A protein surface that offers a strand edge beside a patch of greasy and charged side chains poses a twofold chemical problem. A binder must line up its backbone to form hydrogen bonds, and it must cover the nonpolar groups without stranding a charge away from water. The target here was a ComF family protein from Bacillota, and the binder was a 65-residue miniprotein. All structures and outcomes below were computed from a structural model, so they are plausible forecasts that no measurement has confirmed.

Target sequence: MDGIIQYIFPNEKYDEINKLKFQAYIKDNHIYFVEYDEVISSVIKYAKYTRHPASFVQIGHEMGVILKDMCVSADNVIYVPMHVKDQAKRGFNQSLILARKISECTGIPICHKALKKNKKTRHQASLSATLRARNLAGAFVADDRYTAGRSFILVDDIYTTGTTLNQCKKVLLEKMAQSVLFATITKRII

Starting binder: SRRRRRLREYFRLVQRLIRAAQRLKERLGDDIDISIDAVIPREGDSVSLDIVIDINGNIRHFSLS

In silico complex, binder last:
């Protein structure tokens, strides 16, 4: 199977994953695992656009091993949710793939119900910029039945401005989460 | 293993420092800014910790490795 997969999908991006230097980079309440550069950026983009989820399985395993070795603890692993329409178009949610591997390595259970994406409305294209900004700020919903008093590892693939992750953290804390630790493949410094 | 226990103790120390920095920032507000960065290599025990404290533009940097 692996030989056939390599033949159909050339190995250039797999080989680049093996060249990545995985270690723990801790910046406040955020852990990332690879220094940002064009190599990791290309690996992530290639995996997304060619619908190659195996790259995220391999990367998620490396992240999970490091988190296990550090004995990072939390009540749950959660992930940045993807709108159903976007997931159907791409075929997978990369943050969920990473979260599953982290959960498998660390033994920390995933919670699918703590954090969800609100609906993505096409009618908002006719709204004013102010109303659109308020709708974007309300993009995520947390459920206090699954968040109150709990600590979380919140997984995403890339930290850029932090807008998405901080919006998720905000709704989790509003629903009485104890703490939120971000875990991402990399962090782009701008 | 011994490495895992040491990394756990180190990570707990880093987390305590981050929480302490947050409490100081809550008390002192805009007069203080604290940044904590740590790197834990995949193999070995050589860790690094950098703490930057800015009090009204008076910056102190503490590094451990």
């Amino acid at each position: 199977m692996d030989g056939i997969i390599q033949y159909i999908f050339p190995n250039e991006k797999y080989d680049e994953i093996n060249k990545l230097k995985f270690q723990a980079y801790i910046k406040d309440n955020h852990i990332y695992f690879v220094e940002y550069d064009e190599v990791i950026s290309s690996v992530i983009k290639y995996a997304k656009y060619t619908r190659h989820p195996a790259s995220f399985v391999q990367i998620g395993h490396e992240m999970g091993v490091i988190l296990k070795d550090m004995c990072v603890s939390a009540d749950n692993v959660i992930y940045v949710p993807m709108h159903v329409k976007d997931q159907a178009k791409r075929g997978f949610n990369q943050s969920l793939i990473l979260a599953r591997k982290i959960s498998e390595c660390t033994g920390i259970p995933i919670c699918h119900k703590a954090l969800k994406k609100n609906k993505k409305t096409r009618h908002q294209a006719s709204l004013s910029a102010t109303l659109r900004a308020r709708n974007l700020a309300g993009a995520f919903v947390a459920d206090d039945r699954y968040t109150a008093g709990r600590s979380f590892i919140l997984v995403d693939d890339i930290y850029t401005t932090g807008t998405t992750l901080n919006q998720c953290k905000k709704v989790l804390l509003e629903k009485m989460a104890q703490s939120v630790l971000f875990a991402t493949i990399t962090k782009r410094i701008i | 293993s011994r490495r895992r226990r040491r990394l756990r103790e180190y990570f707990r120390l880093v987390q305590r420092l981050i929480r302490a920095a947050q409490r100081l920032k809550e008390r002192l507000g805009d007069d203080i800014d604290i940044s904590i960065d740590a790197v834990i290599p995949r193999e070995g025990d050589s860790v690094s910790l950098d703490i930057v404290i800015d009090i009204n533009g008076n910056i102190r940097h503490f590094s451990l490795s």

In the starting model, the binder's first strand ran alongside a target strand, with binder Ile36, Ala38 and Ile40 making backbone hydrogen bonds to target Asp28, Ile26 and Ala24, respectively. The binder's first helix lay across target Ile26, Ile31 and the stretch from Asp69 to Val72. Each step made substitutions in the binder and was compared with the incumbent, the best design so far.

The first step combined S35M and D37Y, and it came out behind in the prediction. Binder Ser35 had hydrogen-bonded to target Lys27, and binder Asp37 had formed a salt bridge with it. The replacements merely rested against that lysine, although the tyrosine found a hydrogen bond to target Tyr32. Losing the lysine's polar partners may have been the cost.

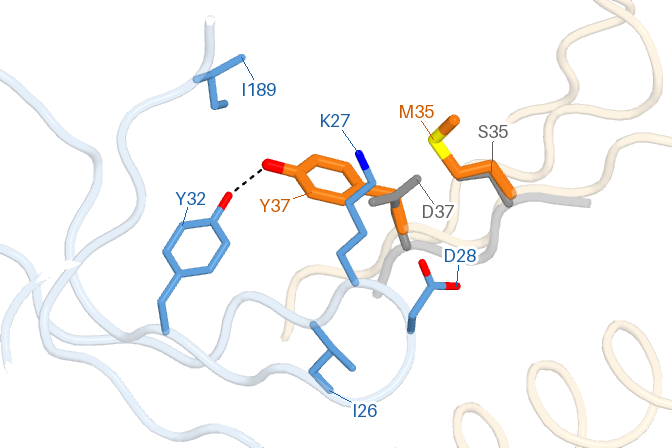
S35M and D37Y near target Lys27, Asp28 and Tyr32, with old side chains in gray, new ones in orange and target residues in blue. Each close-up shows one of several predicted models, with close polar atoms joined by dashes; the description keeps to bonds found in a majority of the models.

R4M finished about level with the incumbent. Binder Arg4 had touched target Asp69 and Cys71 while sitting near the like charge of target Lys68. Methionine removed that repulsion but kept only the Asp69 contact, so gain and loss may have cancelled.

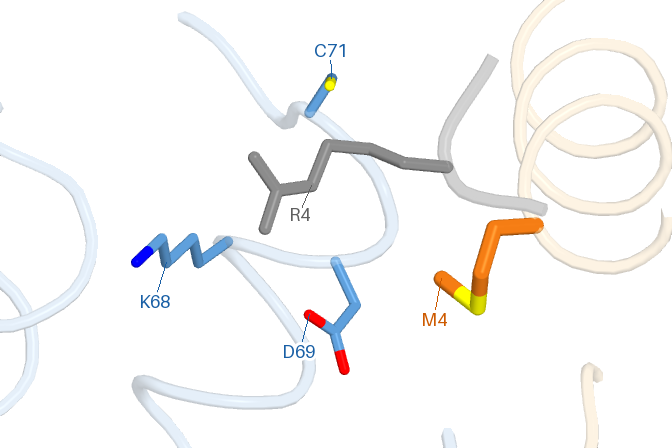
R4M beside target Lys68, Asp69 and Cys71.

I36Y came out far behind, and the model could no longer place the binder reliably. Binder Ile36 had held target Asp28 through backbone hydrogen bonds. Tyrosine has the same backbone atoms, so its bulky ring presumably disturbed the strand's fit.

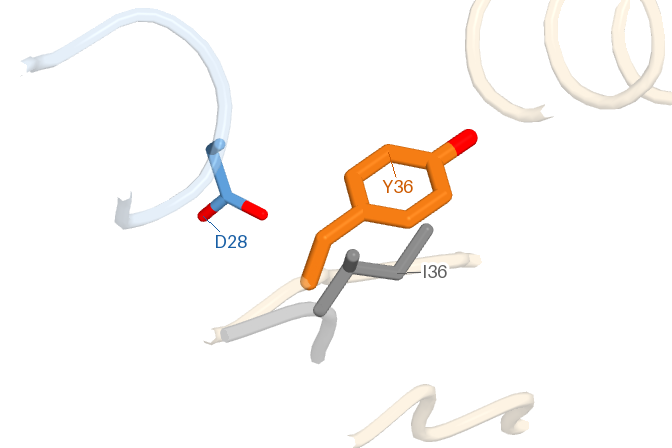
I36Y beside target Asp28.

With R3L, the prediction hardly moved. Binder Arg3 had only grazed target Asp69, and leucine made no lasting contact, so little seemed to be at stake.

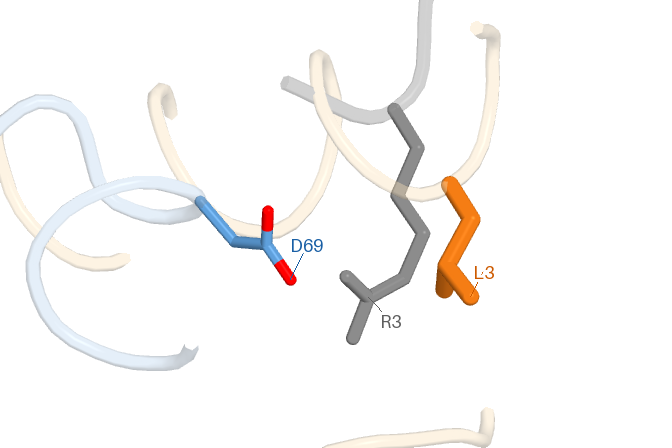
R3L near target Asp69.

Pairing V14F with V39Q put the design far behind, with no dependable binding mode. Binder Val14 had brushed target Ile26, while binder Val39 lay against target Gln23 and Tyr25. Phenylalanine might have crowded the interface, or glutamine might have served the strand less well than a branched valine; the step could not distinguish these.

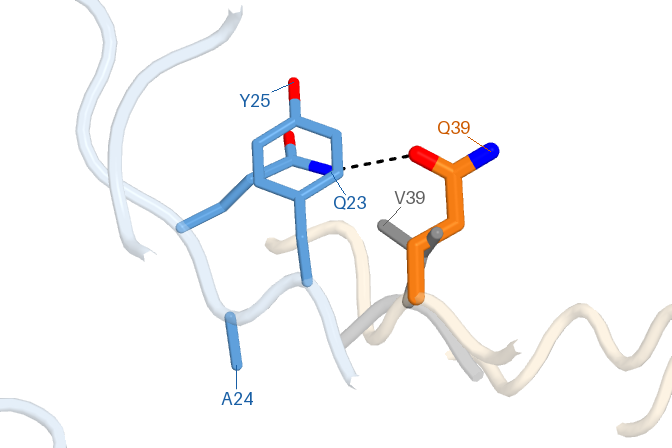
V39Q alongside target Gln23, Ala24 and Tyr25.

F11A came out roughly even. The ring of binder Phe11 had covered target Ile26, Ile31, Met70 and Val72, whereas alanine reached only Met70. The contacts do not explain why giving up so much nonpolar surface cost so little.

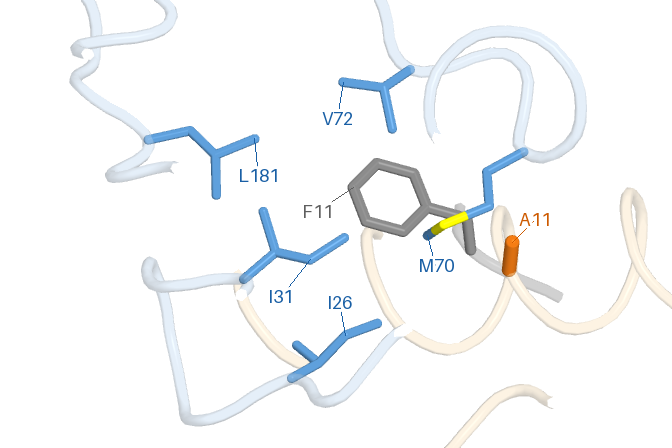
F11A facing target Ile26, Ile31, Met70 and Val72.

F11Y came out ahead in the prediction and became the incumbent. Tyrosine covered the same target residues as phenylalanine, and binder Arg42 gained a contact with target Phe22. A hydroxyl can suit a ring whose tip is partly exposed to water, but no new hydrogen bond appeared, and the reason for the gain remained uncertain.

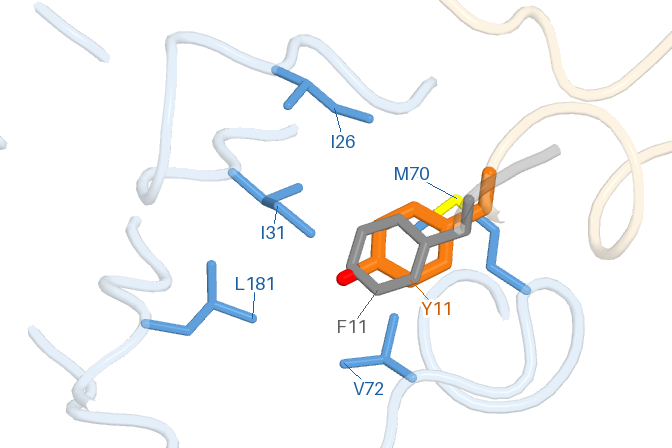
F11Y among target Ile26, Ile31, Met70 and Val72.

I36A fell far behind the new incumbent. The backbone hydrogen bonds from binder position 36 to target Asp28 vanished, leaving only faint contact with target Ile26, Lys27 and Asp28. Since both a larger and a smaller residue fared badly, isoleucine's size and branching probably held the strand in position for pairing.

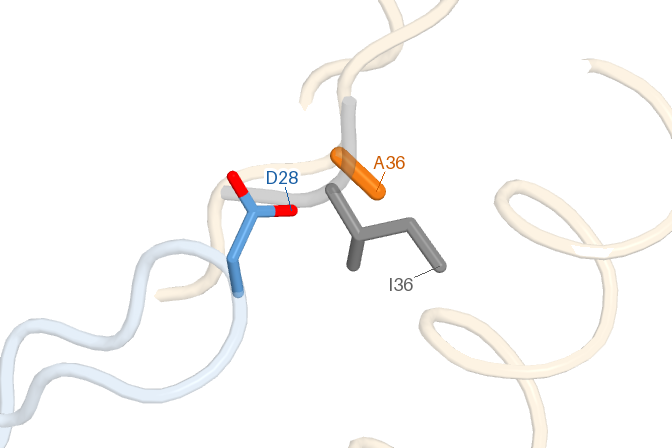
I36A next to target Asp28.

R4Q together with R8L came out behind. In the incumbent, binder Arg4 formed a salt bridge with target Asp69; glutamine kept the contact without the charge pairing. At binder position 8, leucine touched target Cys71 as arginine had. The lost bridge is a possible cause, though methionine at position 4 had been tolerated earlier and the leucine may share the blame.

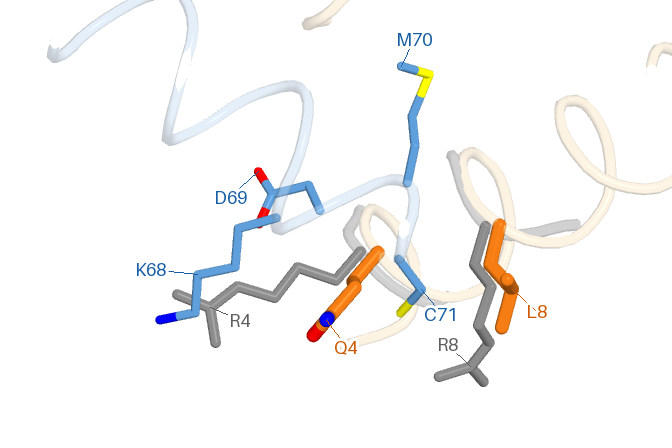
R4Q and R8L along target Lys68, Asp69, Met70 and Cys71.

The prediction put L7F with A38N far behind and yielded no trustworthy complex. Binder Leu7 had rested on target Asp69 and Met70, and binder Ala38 had paired its backbone with target Ile26. Either a rigid ring against the target helix or a polar amide beside the nonpolar Ile26 could have spoiled the fit.

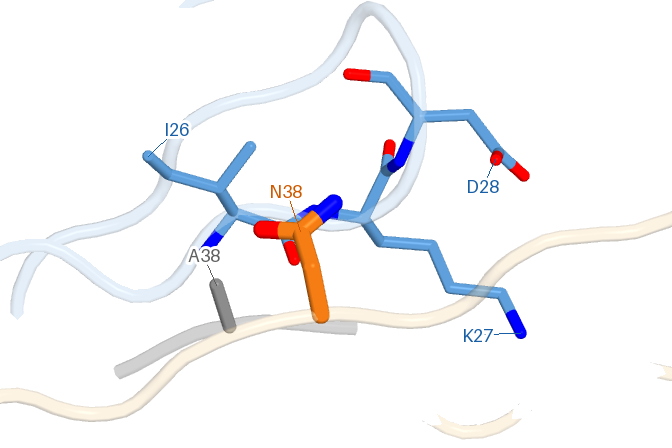
A38N, laid onto the earlier design's pose, near target Ile26, Lys27 and Asp28.

L7A and Y11E, made together, also landed far behind, leaving the binder's position unresolved. This pair shortened the side chain covering target Asp69 and Met70 and replaced the ring over the nonpolar patch with a carboxylate. Burying a charge there would be expected to be costly, but its effect was not isolated.

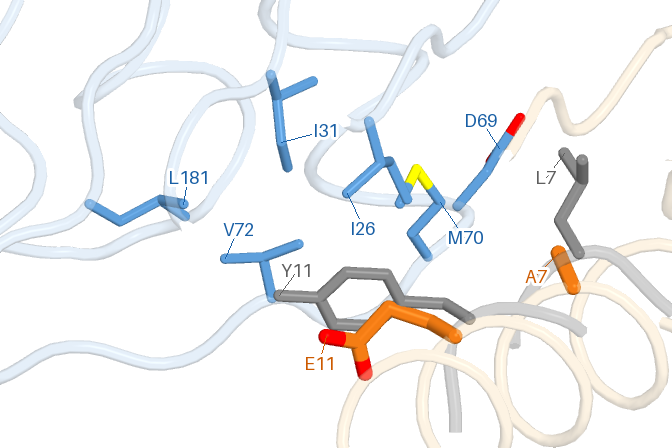
L7A and Y11E opposite target Ile26, Ile31, Asp69, Met70 and Val72.

L7M with R8A came out ahead, and both substitutions were carried forward. Binder Met7 kept leucine's contacts with target Asp69 and Met70. Binder Ala8 still touched target Cys71, and it added contact with Met70 and a backbone hydrogen bond to Asp69. A flexible methionine beside a small alanine may have let the helix settle closer.

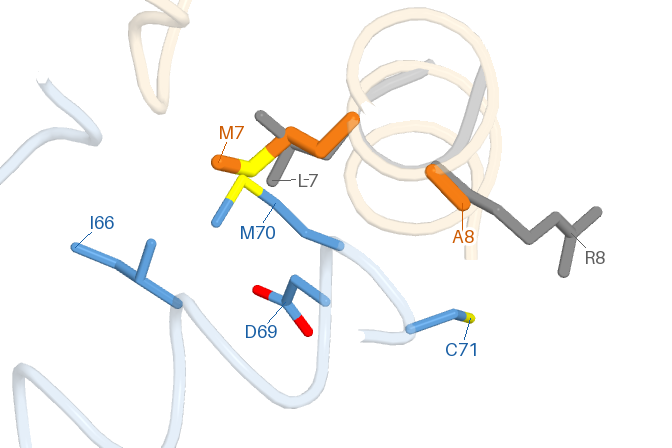
L7M and R8A against target Ile66, Asp69, Met70 and Cys71.

Combining Y11L and I18R left the design behind in the prediction. Binder Leu11 reached only Met70 of the target patch that tyrosine had covered. Binder Arg18 kept isoleucine's contact with target Asp28 and added a hydrogen bond to its backbone, but binder Ile36 lost its own bonds to that residue. As alanine had been tolerated at position 11, the disturbed strand pairing may have mattered more than the missing ring.

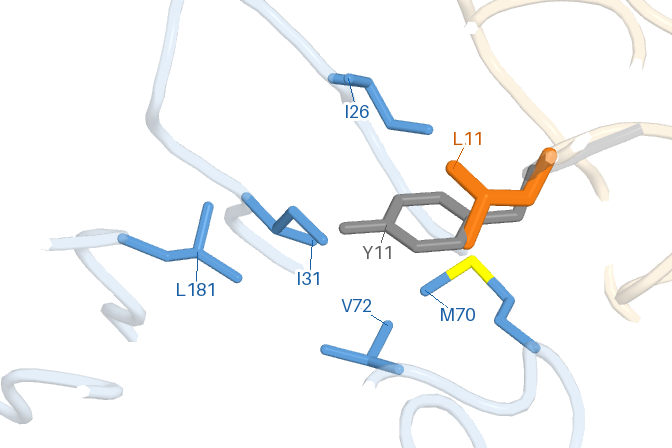
Y11L facing target Ile26, Ile31, Met70 and Val72.

I18V and R42F together came out ahead and entered the incumbent. Binder Val18 touched target Asp28 as isoleucine had. In the binder's loop, Phe42 gave up arginine's salt bridge with target Glu62 and its contact with target Phe22, stayed against target Ile66, and gained contact and a backbone hydrogen bond with target Gln23. Binder Ala38 also regained side-chain contact with target Ile26. The new bond may have extended the strand pairing, although neither substitution was tested alone.

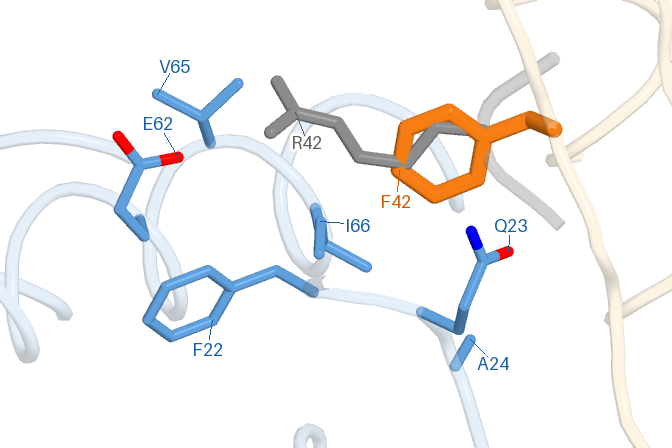
R42F among target Phe22, Gln23, Glu62 and Ile66.

Q22E made no appreciable difference to the prediction. Binder Gln22 had lacked a stable partner, and glutamate formed a hydrogen bond with target Asn29. Such a peripheral bond probably just replaced one with water.

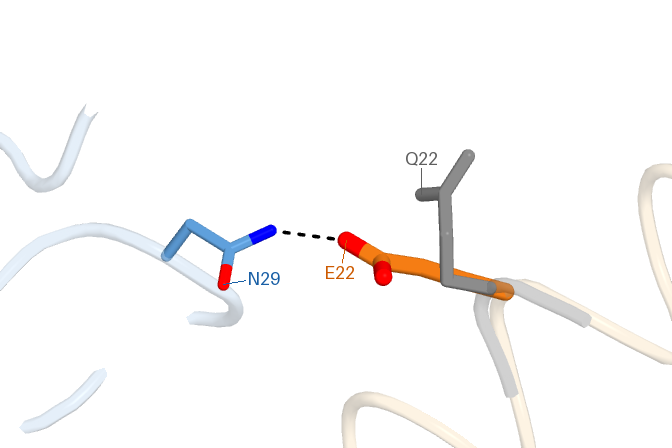
Q22E near target Asn29.

Q15R likewise finished level. Binder Gln15 had made no persistent contact, and arginine reached the same target Asn29, while binder Ala38 lost its side-chain contact with target Ile26. Again, an added hydrogen bond brought no net predicted benefit.

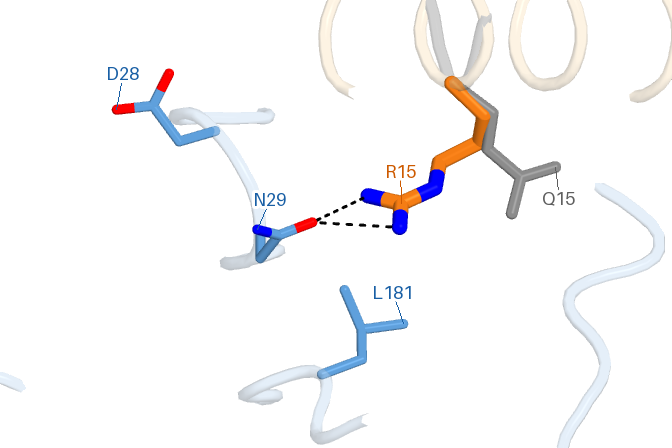
Q15R near target Asp28 and Asn29.

S35L with I36V came out behind. Binder Ser35 by now only skimmed target Lys27 and Asp28, and leucine skimmed Asp28 alone. Binder Val36 preserved the backbone bonds to Asp28, consistent with a branched side chain supporting the strand, but binder Ala38 lost its side-chain contact with target Ile26. Either substitution might have loosened the packing.

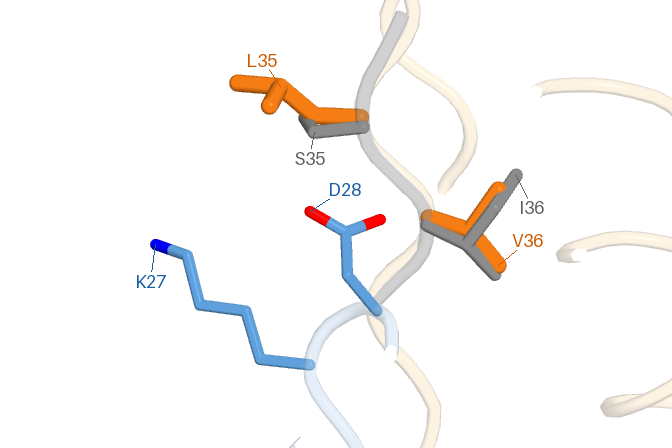
S35L and I36V alongside target Lys27 and Asp28.

Y11F with I40F also came out behind in the prediction. Binder Phe11 covered the same patch as tyrosine, and binder Phe40 kept isoleucine's backbone bond to target Ala24 while adding side-chain contact with Ala24 and Met70. However, binder Ala8 drew away from target Met70, Ala38 lost side-chain contact with target Ile26, and Phe42 lost its bond to target Gln23. The larger residue may have displaced its neighbors, though undoing the earlier gain at position 11 could also explain the result.

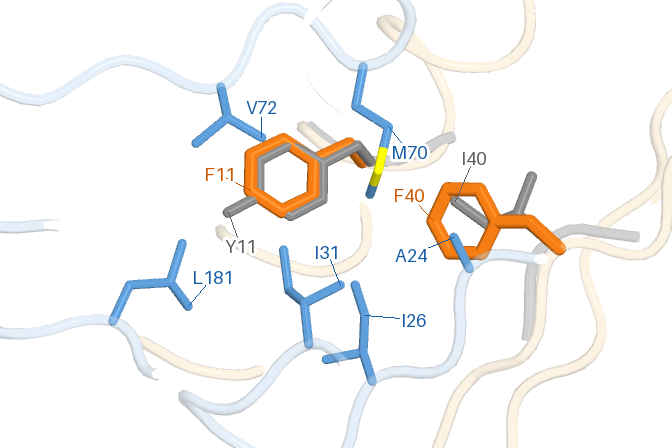
Y11F and I40F facing target Ala24, Ile26, Ile31, Met70 and Val72.

The best design overall carried L7M, R8A, F11Y, I18V and R42F. It came out far ahead of the start in the prediction, with a confidently modelled interface.

Final binder: SRRRRRMAEYYRLVQRLVRAAQRLKERLGDDIDISIDAVIPFEGDSVSLDIVIDINGNIRHFSLS

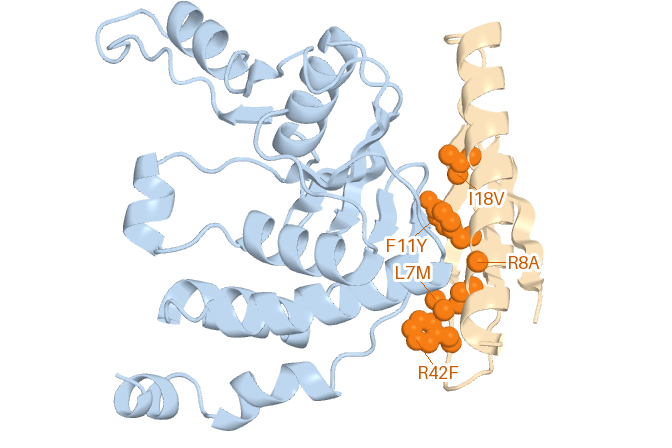
The final complex, with the target in pale blue, the binder in pale orange and side chains that differ from the start as orange spheres.

For this target, the predictions favor a binder strand whose positions 36, 38 and 40 pair with target Asp28, Ile26 and Ala24, with a further backbone bond from position 42 to Gln23. Isoleucine was preferred at 36, and the best design retained a small Ala38, branched Val39 and Ile40, and Asp37 opposite target Lys27. On the binder helix, the predictions favor tyrosine at 11 over the nonpolar patch of target Ile26, Ile31, Met70 and Val72. Flexible Met7 with small Ala8 near target Asp69 to Cys71, and compact Val18 with aromatic Phe42, were favored as pairs.

The predictions argue against a much larger or smaller side chain at binder position 36. Less certainly, since these came in combinations, they discourage a negative charge at 11, rings at 7, 14 or 40, polar amides at 38 or 39, and removing the polar partners of target Lys27. Extra hydrogen bonds to target Asn29 offered no predicted advantage.